# Antibody substitutions against a DUF3775 domain-containing protein

The target was a DUF3775 domain-containing protein from an uncultured Roseobacter species.

Target sequence (residues cited without a prefix): MLDIAVTKVAQIILYGHEIDRAEAELRGFLETLNEDECHSLIAIMWIGRDSFSADEYSEALETAKREAVTPTADYLIGTPHFADHLEAGLELLGTSASDAEQSLL

Starting antibody Fv (heavy chain H: and light chain L:, each numbered sequentially): VH: EVQLVQSGAEVKKPGSSVKVSCKASGGTFRYYPISWVRQAPGQGLEWMGGYIAVRDKANYAQKFQGRVTITADESTSTAYMELSSLRSEDTAVYYCARDPNPLPGDPDDPPEESSYWGQGTLVTVSS VL: DIQMTQSPSSLSASVGDRVTITCRASQSIGFLLNWYQQKPGKAPKLLIYDADVLASGVPSRFSGSGSGTDFTLTISSLQPEDFATYYCQQYRNGIYTFGQGTKLEIK

Here is the predicted structure of the unmutated complex.
Amino acid sequence: MLDIAVTKVAQIILYGHEIDRAEAELRGFLETLNEDECHSLIAIMWIGRDSFSADEYSEALETAKREAVTPTADYLIGTPHFADHLEAGLELLGTSASDAEQSLL
Amino acid sequence: EVQLVQSGAEVKKPGSSVKVSCKASGGTFRYYPISWVRQAPGQGLEWMGGYIAVRDKANYAQKFQGRVTITADESTSTAYMELSSLRSEDTAVYYCARDPNPLPGDPDDPPEESSYWGQGTLVTVSS
Amino acid sequence: DIQMTQSPSSLSASVGDRVTITCRASQSIGFLLNWYQQKPGKAPKLLIYDADVLASGVPSRFSGSGSGTDFTLTISSLQPEDFATYYCQQYRNGIYTFGQGTKLEIK
């Protein structure tokens, strides 16, 4: 059960694919997220980066809550391929990233 | 500056074990995976296993499963690799290495854009 | 474990040449690939991580590309200090694998 709406993750992915010109928009969007949403977002990215497997979502979420003191925007944007990791993470968790992204276009 | 310093060279008999240490300094130990990699004379690099302290989790290459044990002491920022049942083909230089990507965020140790390798430890297995 | 196959096993080139080295994974690894350079008697040095990100202090003549199963390391204009052995390394699922290496020699 994700603590962030899939459509919010999809919007972040879309900004991330255009990061060269959308960074300010992405940072602004990320600042609207509450802590539970930020932790869920980081956990999804970690699963897509293969730092955790999909069946370890609860552990990834607890690790994000326990260890995450770096501001989410700086950490996420500083992670290479973060948008691709988020897409992969959503797919691994049983959600179509492509369908969610399409709903926003 | 991050440095990885390994224990000194060892000469071992077949059937015995060796334990190599790797002390990290100048950086955060908790968030970065530590790998153990060996290289036999004239051969390529061979990953043996790795450990990440924040999860207290070790993973091993299938070839070494059952013979290698990787542990760490976070309070001293030291990783250990123990290889048992040594054979002559285990003669190699053994490296520890720290990956460039931390698992979680750490405000006191921002993401690294490099990896770091120990100086290597020669282990010679001979009768 | 995921197998990594490098091509070529060795090559000769002249200073100033453009050189490409490839790696192929036995199954998709996304972007989870590093490139290392190793000179005799030395520990390996990271050149590229996450398939295409230049490591700190590495000259811009080095670049990486690819995702999924097929990856390329490119040296745009070969320098004398670039003669070395190059390794790719995948890290999907926490189980790492090196390619067999590519020895780059002076022509």
């Amino acid at each position: 059960m994700l603590d962030i709406a899939v459509t919010k993750v999809a919007q972040i992915i879309l900004y991330g694919h255009e990061i060269d010109r959308a960074e300010a928009e992405l940072r602004g969007f990320l600042e609207t997220l509450n802590e539970d949403e930020c932790h869920s977002l980081i956990a999804i990215m970690w699963i897509g980066r293969d730092s955790f497997s999909a069946d370890e979502y609860s552990e990834a979420l607890e690790t994000a809550k326990r260890e995450a003191v770096t501001p989410t925007a700086d950490y996420l944007i500083g992670t290479p391929h973060f948008a691709d990791h988020l897409e992969a993470g959503l797919e691994l968790l049983g959600t179509s990233a492509s369908d969610a992204e399409q709903s926003l276009l | 500056e991050v440095q990885l310093v390994q224990s000194g060279a060892e000469v071992k008999k077949p059937g015995s074990s060796v334990k190599v240490s790797c002390k990290a300094s100048g950086g955060t130990f908790r968030y970065y995976p530590i790998s153990w990699v060996r290289q036999a004379p004239g051969q390529g690099l061979e990953w043996m296993g790795g450990y990440i302290a924040v999860r207290d989790k070790a993973n091993y290459a299938q070839k070494f499963q059952g013979r290698v044990t990787i542990t760490a002491d976070e309070s001293t920022s030291t990783a250990y690799m123990e290889l048992s049942s040594l054979r002559s083909e285990d003669t190699a230089v053994y490296y520890c290495a720290r990956d460039p990507n931390p698992l979680p965020g750490d405000p006191d140790d921002p993401p690294e854009e490099s990896s770091y390798w120990g100086q290597g430890t020669l282990v010679t297995v001979s009768s | 474990d995921i197998q990594m196959t490098q091509s070529p096993s060795s090559l000769s080139a002249s200073v100033g040449d453009r050189v490409t080295i490839t790696c192929r994974a036995s199954q998709s690894i996304g972007f989870l690939l590093n490139w290392y350079q190793q000179k005799p008697g030395k520990a390996p040095k990271l050149l590229i991580y996450d398939a295409d990100v230049l490591a700190s202090g590495v000259p811009s003549r080095f670049s990486g590309s690819g995702s999924g199963t097929d990856f390329t390391l490119t040296i745009s204009s070969l320098q004398p200090e670039d003669f070395a052995t190059y390794y790719c390394q995948q890290y999907r699922n926490g189980i790492y694998t090196f390619g067999q290496g590519t020895k780059l020699e002076i022509k």

All structures and effects were computed rather than measured, with each outcome drawn from a comparison of predicted interfaces.

## H:R30→S, H:Y31→D, H:D106→N and L:D50→P

This mutant was expected to be a weaker binder than the starting design, the initial reference. In CDR-H1, H:R30 had formed a salt bridge with E67 on a target helix, while H:Y31 had hydrogen-bonded to and rested against the same glutamate. Neither replacement held a contact, and the new aspartate may have been repelled. L:P50 lay against P80 and H81 but lost the backbone hydrogen bond to H81; H:N106 only grazed Y75.

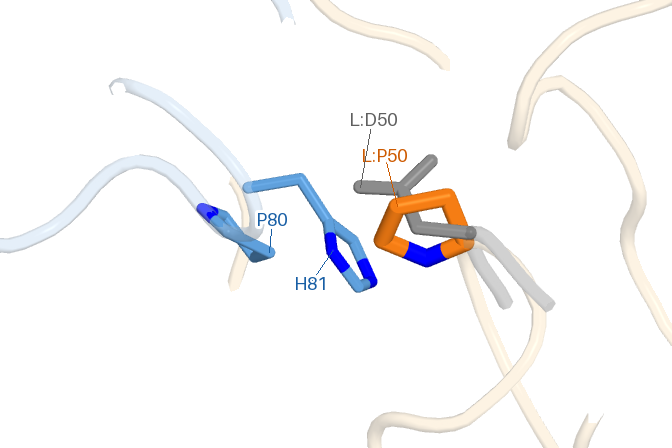
L:D50→P beside P80 and H81, with the old side chain in gray, the new in orange and target residues in blue. Here and below, any dashes link polar atoms that lie close in one sampled model; some don't hold up in repeat predictions, and the text doesn't count them.

## H:L103→Y and L:G94→H

The pair was predicted to be harmful. H:L103 in CDR-H3 had nestled against W46, S51 and F52. Tyrosine hydrogen-bonded to the S51 backbone but left W46, while L:H94 gained hydrogen bonding to target D50. The antibody shifted and the H:R30 salt bridge broke, suggesting that the larger side chains did not fit the original arrangement.

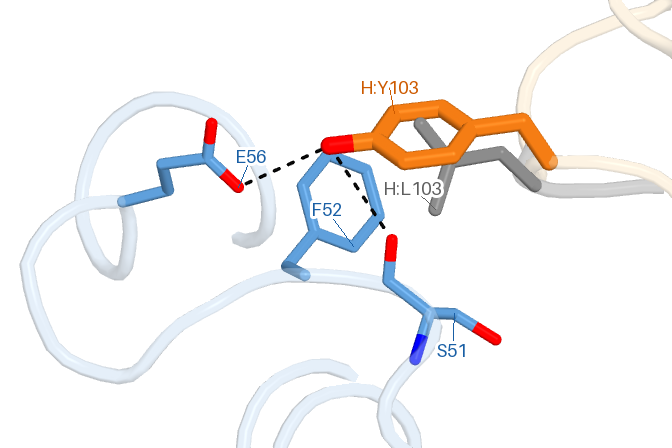
H:L103→Y near S51, F52 and E56, with the old binder superimposed on the new pose.

## H:P102→D and H:P104→K

These CDR-H3 substitutions were predicted to be harmless but brought no gain, so the reference stood. H:D102 kept the backbone hydrogen bond to R49 and added another to Y75. H:K104 gave up the proline's packing against W46 and E67. Gain and loss may have cancelled.

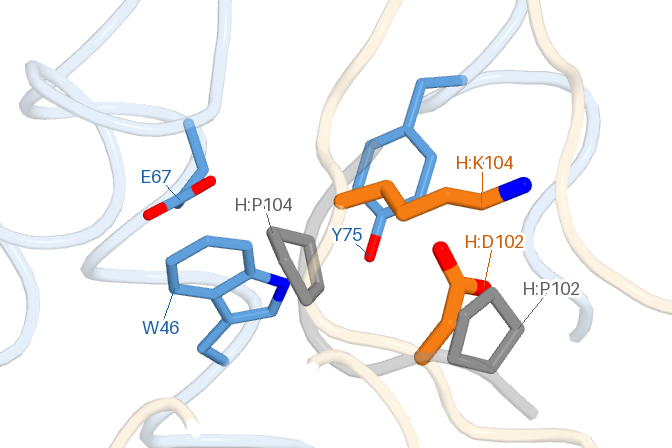
H:P104→K and H:P102→D with W46, E67 and Y75.

## H:R55→W and H:G105→E

A much weaker binder was expected from this pair. H:R55 in CDR-H2 had formed salt bridges with E56 and E59, hydrogen-bonded to the S51 backbone and leaned on F52. The mutant could not be placed reliably, leaving its contacts unknown. Chemically, tryptophan could not replace the positive charge, and glutamate added a negative one where H:G105 had brushed E67.

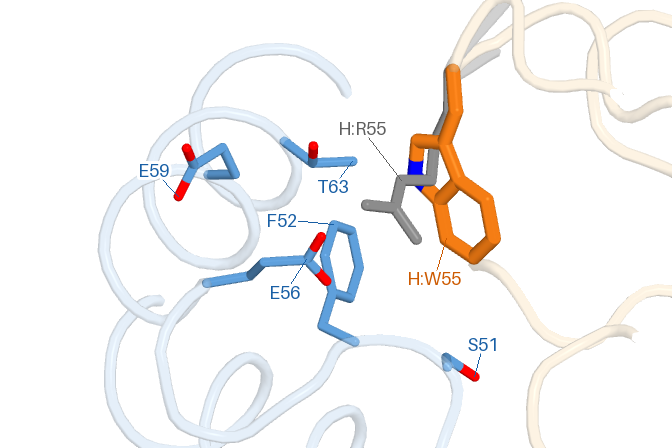
H:R55→W with S51, F52, E56, E59 and T63.

## H:Y31→D, H:K57→H, H:P102→E and L:F31→A

This combination was predicted to be very harmful, and no dependable binding geometry emerged. It removed the tyrosine touching E67, the lysine paired with E56 and the phenylalanine lying against H81 and D84. It also made the antibody more negative, probably a poor match for this acidic surface.

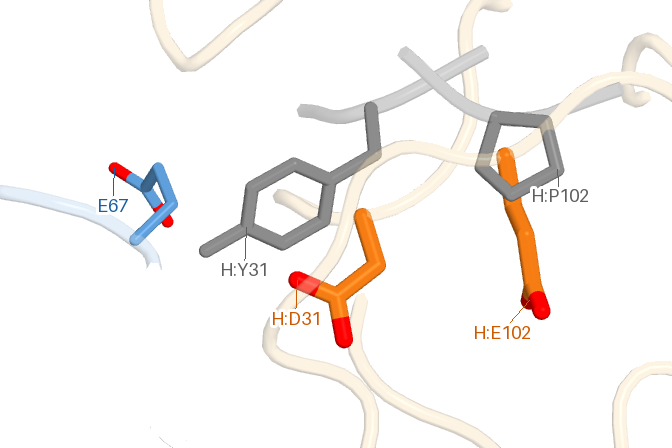
H:P102→E and H:Y31→D, shown with E67.

## H:P104→M and H:D108→N

Predicted to be helpful, these substitutions formed the new reference. Where proline had touched W46 and E67, the longer, flexible H:M104 reached E67, V69 and Y75. H:V54 gained a backbone hydrogen bond to R66, although H:P102 lost its bond to R49 and H:P107 left V69. H:108 had no lasting contact before or after, so methionine packing seemed the likelier cause, though it was not tested alone.

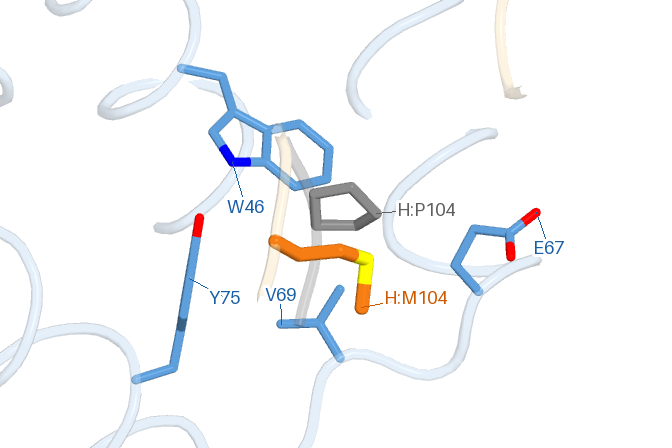
H:P104→M among W46, E67, V69 and Y75.

## H:Y31→N and H:N101→Q

The mutant was expected to be a stronger binder and became the reference. H:N31 surrendered the tyrosine's contacts with E67, and H:Q101, like the asparagine before it, held none. H:M104 moved from E67 and V69 to A68. These changes did not readily explain the gain, but the tyrosine appeared dispensable.

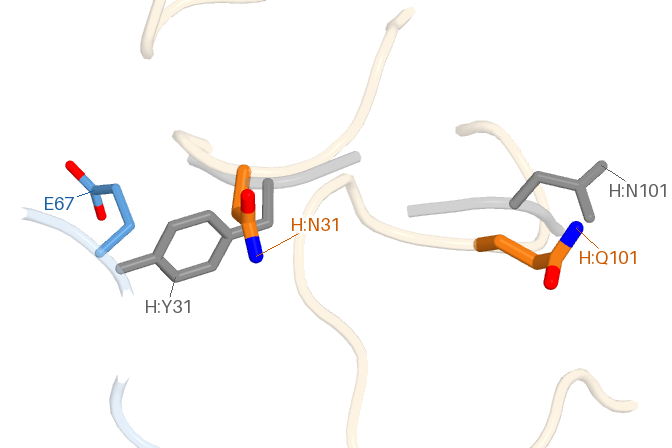
H:Y31→N and H:N101→Q, shown with E67.

## H:R55→L, H:G105→K, L:D50→N and L:V53→H

Together these were predicted to be harmful. H:L55 still touched F52 but lacked the arginine's salt bridges and its bond to S51, and H:L103 lost contact with F52. The other positions held or gained: L:N50 kept the aspartate's contacts, L:H53 reached H81 as well as P80, and the H:K105 backbone bonded to T70. Loss of the arginine was therefore the most plausible cause.

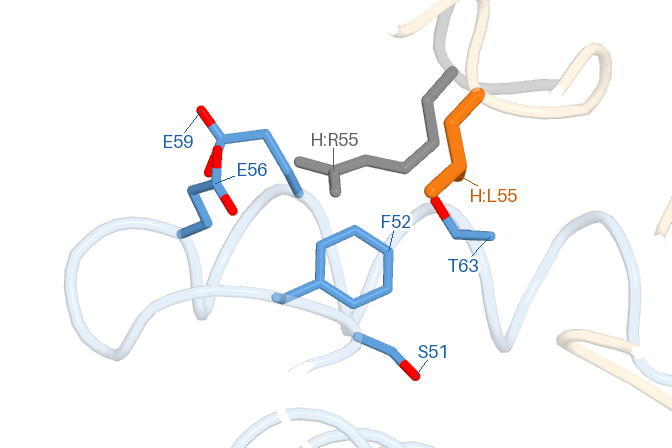
H:R55→L near S51, F52, E56, E59 and T63.

## H:R30→H and H:R55→N

Replacing both arginines was expected to give a weaker binder. H:H30 offered E67 a hydrogen bond in place of a salt bridge, and H:N55 retained only the packing against F52. Shorter, largely neutral side chains seemed poor substitutes opposite the target's glutamates.

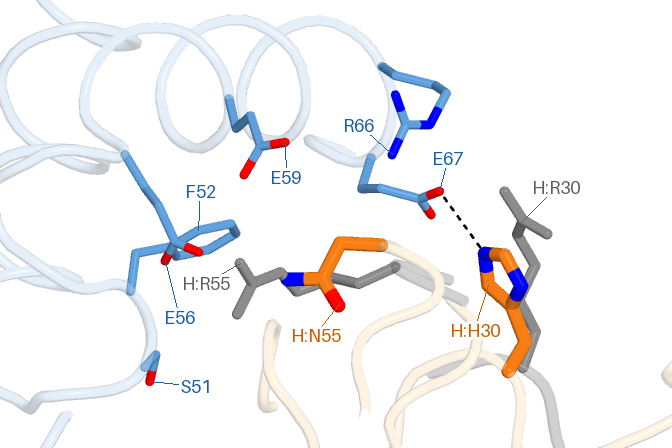
H:R55→N and H:R30→H with S51, F52, E56, E59, R66 and E67.

## H:R30→S, H:R55→K, H:G105→S and H:D106→N

This set was predicted to be severely harmful. H:S30 lost the salt bridge to E67, while H:K55 preserved the contacts with S51, F52 and E56 but missed E59. New CDR-H3 contacts, from H:S105 to T70 and Y75 and from H:N106 to V69, did not compensate. Arginine's broad guanidinium group may have spanned E56 and E59 in a way that lysine's amine could not.

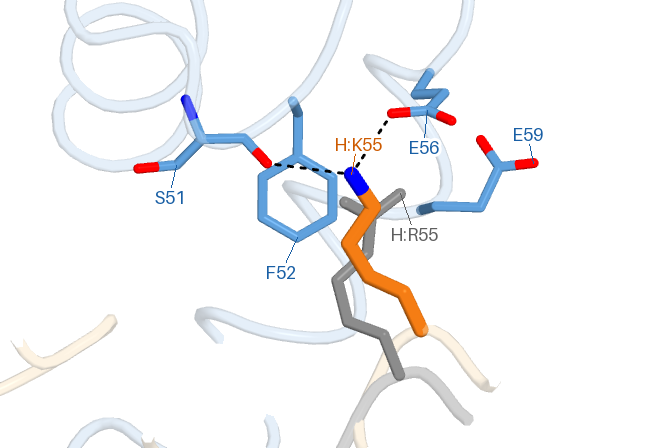
H:R55→K beside S51, F52, E56 and E59.

## H:L103→I, H:G105→S, H:D106→T and H:P107→G

The altered CDR-H3 was expected to make a weaker binder. In the reference, H:L103 by now hydrogen-bonded through its backbone to W46, R49 and Y75, and packed against W46 and F52. Isoleucine, which branches closer to the backbone, kept all of this except F52. H:G107 lost the proline's contact with D74, and H:M104 traded Y75 for E67. H:S105 met Y75, and the backbone of H:105 to H:107 bonded to T70, but apparently this did not repay the lost packing.

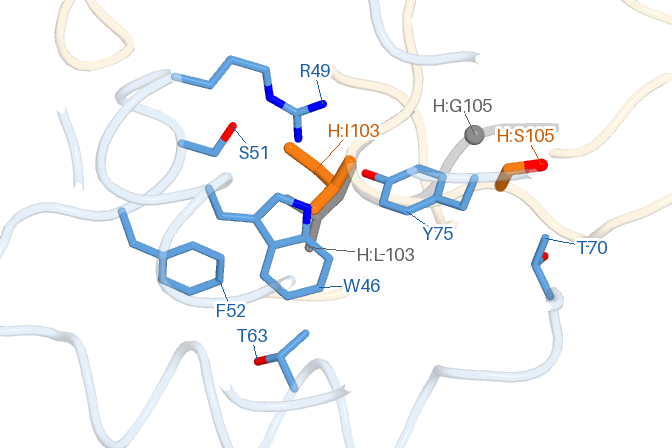
H:L103→I and H:G105→S with target residues including W46, F52, T70 and Y75.

## H:R30→P and L:N93→T

The predicted effect was harmful. L:T93 preserved the backbone hydrogen bond to target D50, whereas H:P30 no longer engaged the target. The arginine's attraction to E67 thus seemed to outweigh its closeness to the like-charged R66, although proline might also have distorted CDR-H1.

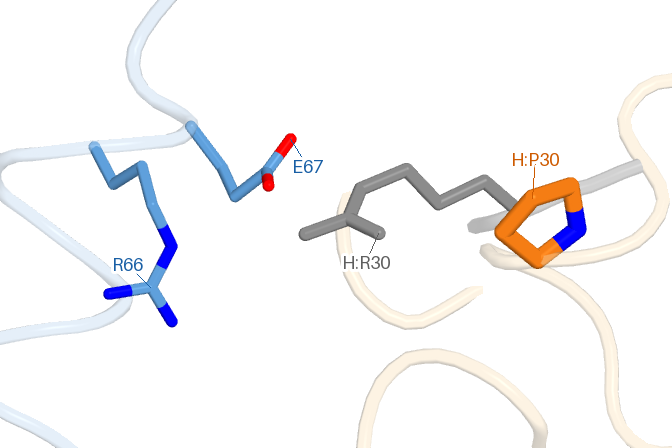
H:R30→P next to R66 and E67.

## H:L103→W and H:G105→F

With these aromatic residues, the antibody was expected to be a weaker binder. H:W103 touched S51 and F52 but lost the packing against W46 and the backbone bonds to W46 and R49. H:F105 settled against Y75, while the salt bridge from H:K57 to E56 disappeared. Like tyrosine earlier, tryptophan appeared too bulky for the leucine's place.

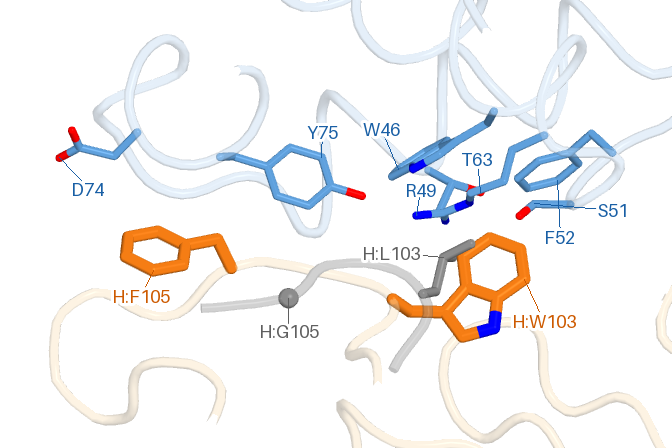
H:L103→W and H:G105→F with target residues including W46, R49, F52 and Y75.

## H:M104→P and H:E112→Q

This pair was predicted to be highly harmful. The restored proline kept W46 and Y75 but lost A68, and neighbouring H:L103 lost its backbone bonds to W46, R49 and Y75. H:112 had no stable target contact in either form. Proline, which is rigid and lacks an amide hydrogen, may have disrupted the loop's fit, though a contribution from H:Q112 could not be excluded.

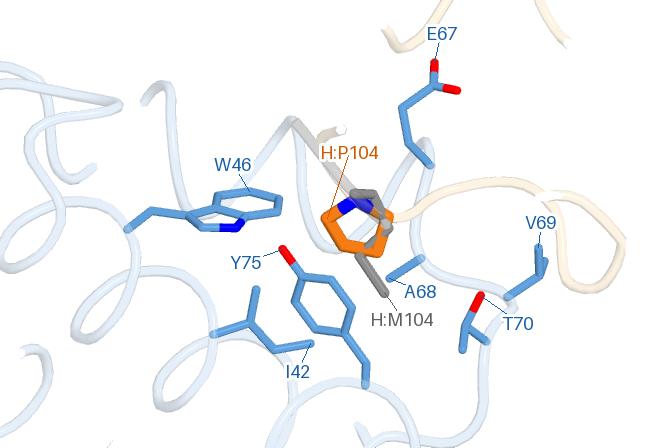
H:M104→P amid I42, W46, E67, A68, V69, T70 and Y75.

## H:R30→N, H:V54→Y, L:L32→W and L:D50→V

Here too a weaker binder was expected. The light chain gained contacts: L:W32 bonded to the R49 backbone and reached H85, and L:V50 added packing against H81. However, H:N30 lost E67, and H:Y54 lay against S51 and F52 instead of E67. Perhaps crowded by that tyrosine, H:R55 lost its bonds to S51 and E59, and H:K57 parted from E56.

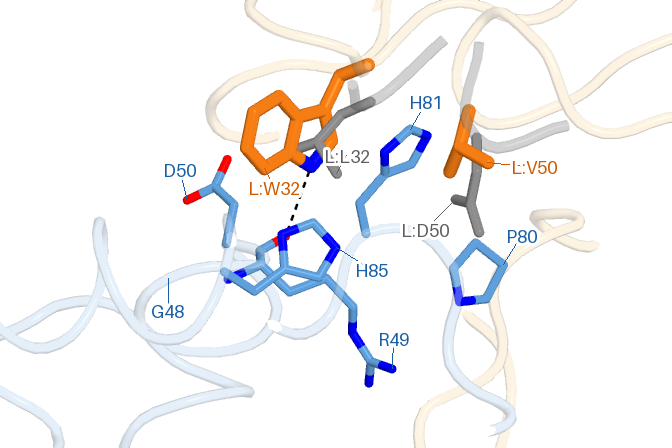
L:L32→W and L:D50→V with target G48, R49, D50, P80, H81 and H85.

## H:P33→L, H:P111→E, H:E113→Q and L:Y91→N

These substitutions were predicted to be helpful and were all carried into the reference. None of the positions held a steady target contact before or after, although H:M104 regained packing against E67. An indirect effect on loop shape was possible, but the contacts left the gain largely unexplained.

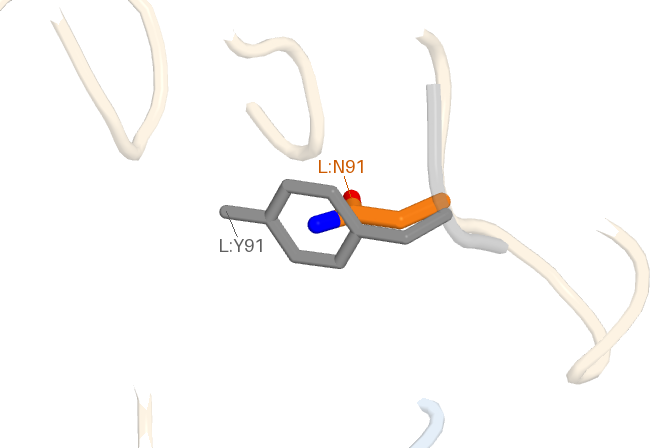
L:Y91→N, with no target residue near enough to be drawn.

## H:R55→L, H:Q101→K, H:L103→I and L:Y96→L

The mutant was expected to be a weaker binder than the updated reference. H:L55 again kept only F52, and H:I103 again missed it. H:Q101 had come to hydrogen-bond to and rest against R49; lysine bonded to that residue's backbone but brought like charges together. H:G105 also lost a backbone bond to T70, while L:96 remained without a steady contact. Several of these changes could have shared the cost.

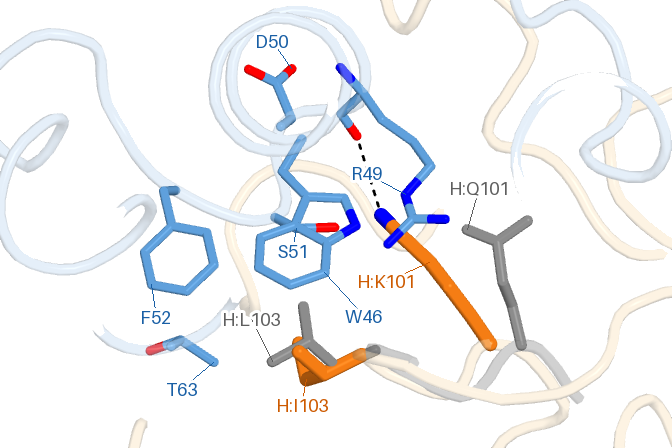
H:L103→I and H:Q101→K with target W46, R49, D50, S51, F52 and T63.

## The final design

The best design combined H:P104→M and H:D108→N, then H:Y31→N and H:N101→Q, and lastly H:P33→L, H:P111→E, H:E113→Q and L:Y91→N. It was expected to be a much stronger binder than the starting antibody, and its interface was modelled with confidence.

Final sequence: VH: EVQLVQSGAEVKKPGSSVKVSCKASGGTFRNYLISWVRQAPGQGLEWMGGYIAVRDKANYAQKFQGRVTITADESTSTAYMELSSLRSEDTAVYYCARDPQPLMGDPNDPEEQSSYWGQGTLVTVSS VL: DIQMTQSPSSLSASVGDRVTITCRASQSIGFLLNWYQQKPGKAPKLLIYDADVLASGVPSRFSGSGSGTDFTLTISSLQPEDFATYYCQQNRNGIYTFGQGTKLEIK

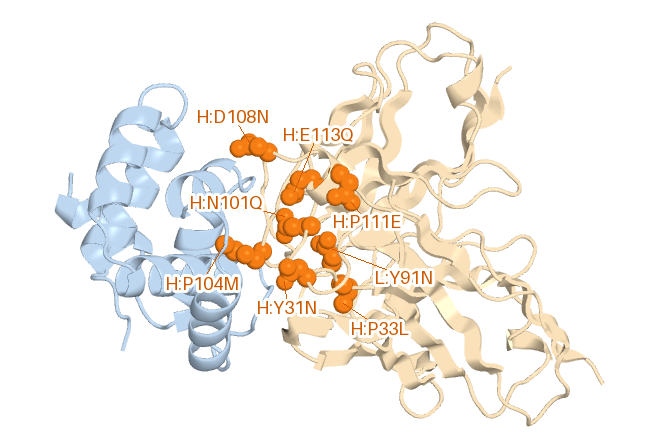
The whole final complex, with the target in pale blue, the binder in pale orange and side chains that differ from the start as orange spheres.

## What the target wanted from a binder

The predictions favored positive side chains opposite the target's glutamates: H:R30 at E67, H:R55 at E56 and E59, and H:K57 at E56. Every mutant that replaced any of them was expected to be weaker, although substitutions always came in groups, so individual roles remained inferences.

In CDR-H3, the preference was for flexible, nonaromatic hydrophobic residues against the target's aromatic rings. Leucine at H:103 met W46 and F52 while its backbone bonded to W46, R49 and Y75, and methionine at H:104 covered W46, E67, A68 and Y75. Neutral H:Q101 suited R49. In the light chain, L:F31 and L:V53 packed against the loop carrying P80 and H81, L:D50 and L:D52 hydrogen-bonded to H81, and L:L32, L:R92 and L:N93 met the R49–D50 segment.

The predictions argued against removing the basic residues, adding acidic ones near E67, placing aromatic or β-branched side chains at H:103, and returning H:104 to proline. Extra contacts elsewhere did not rescue mutants that gave up the salt bridges or the leucine's fit.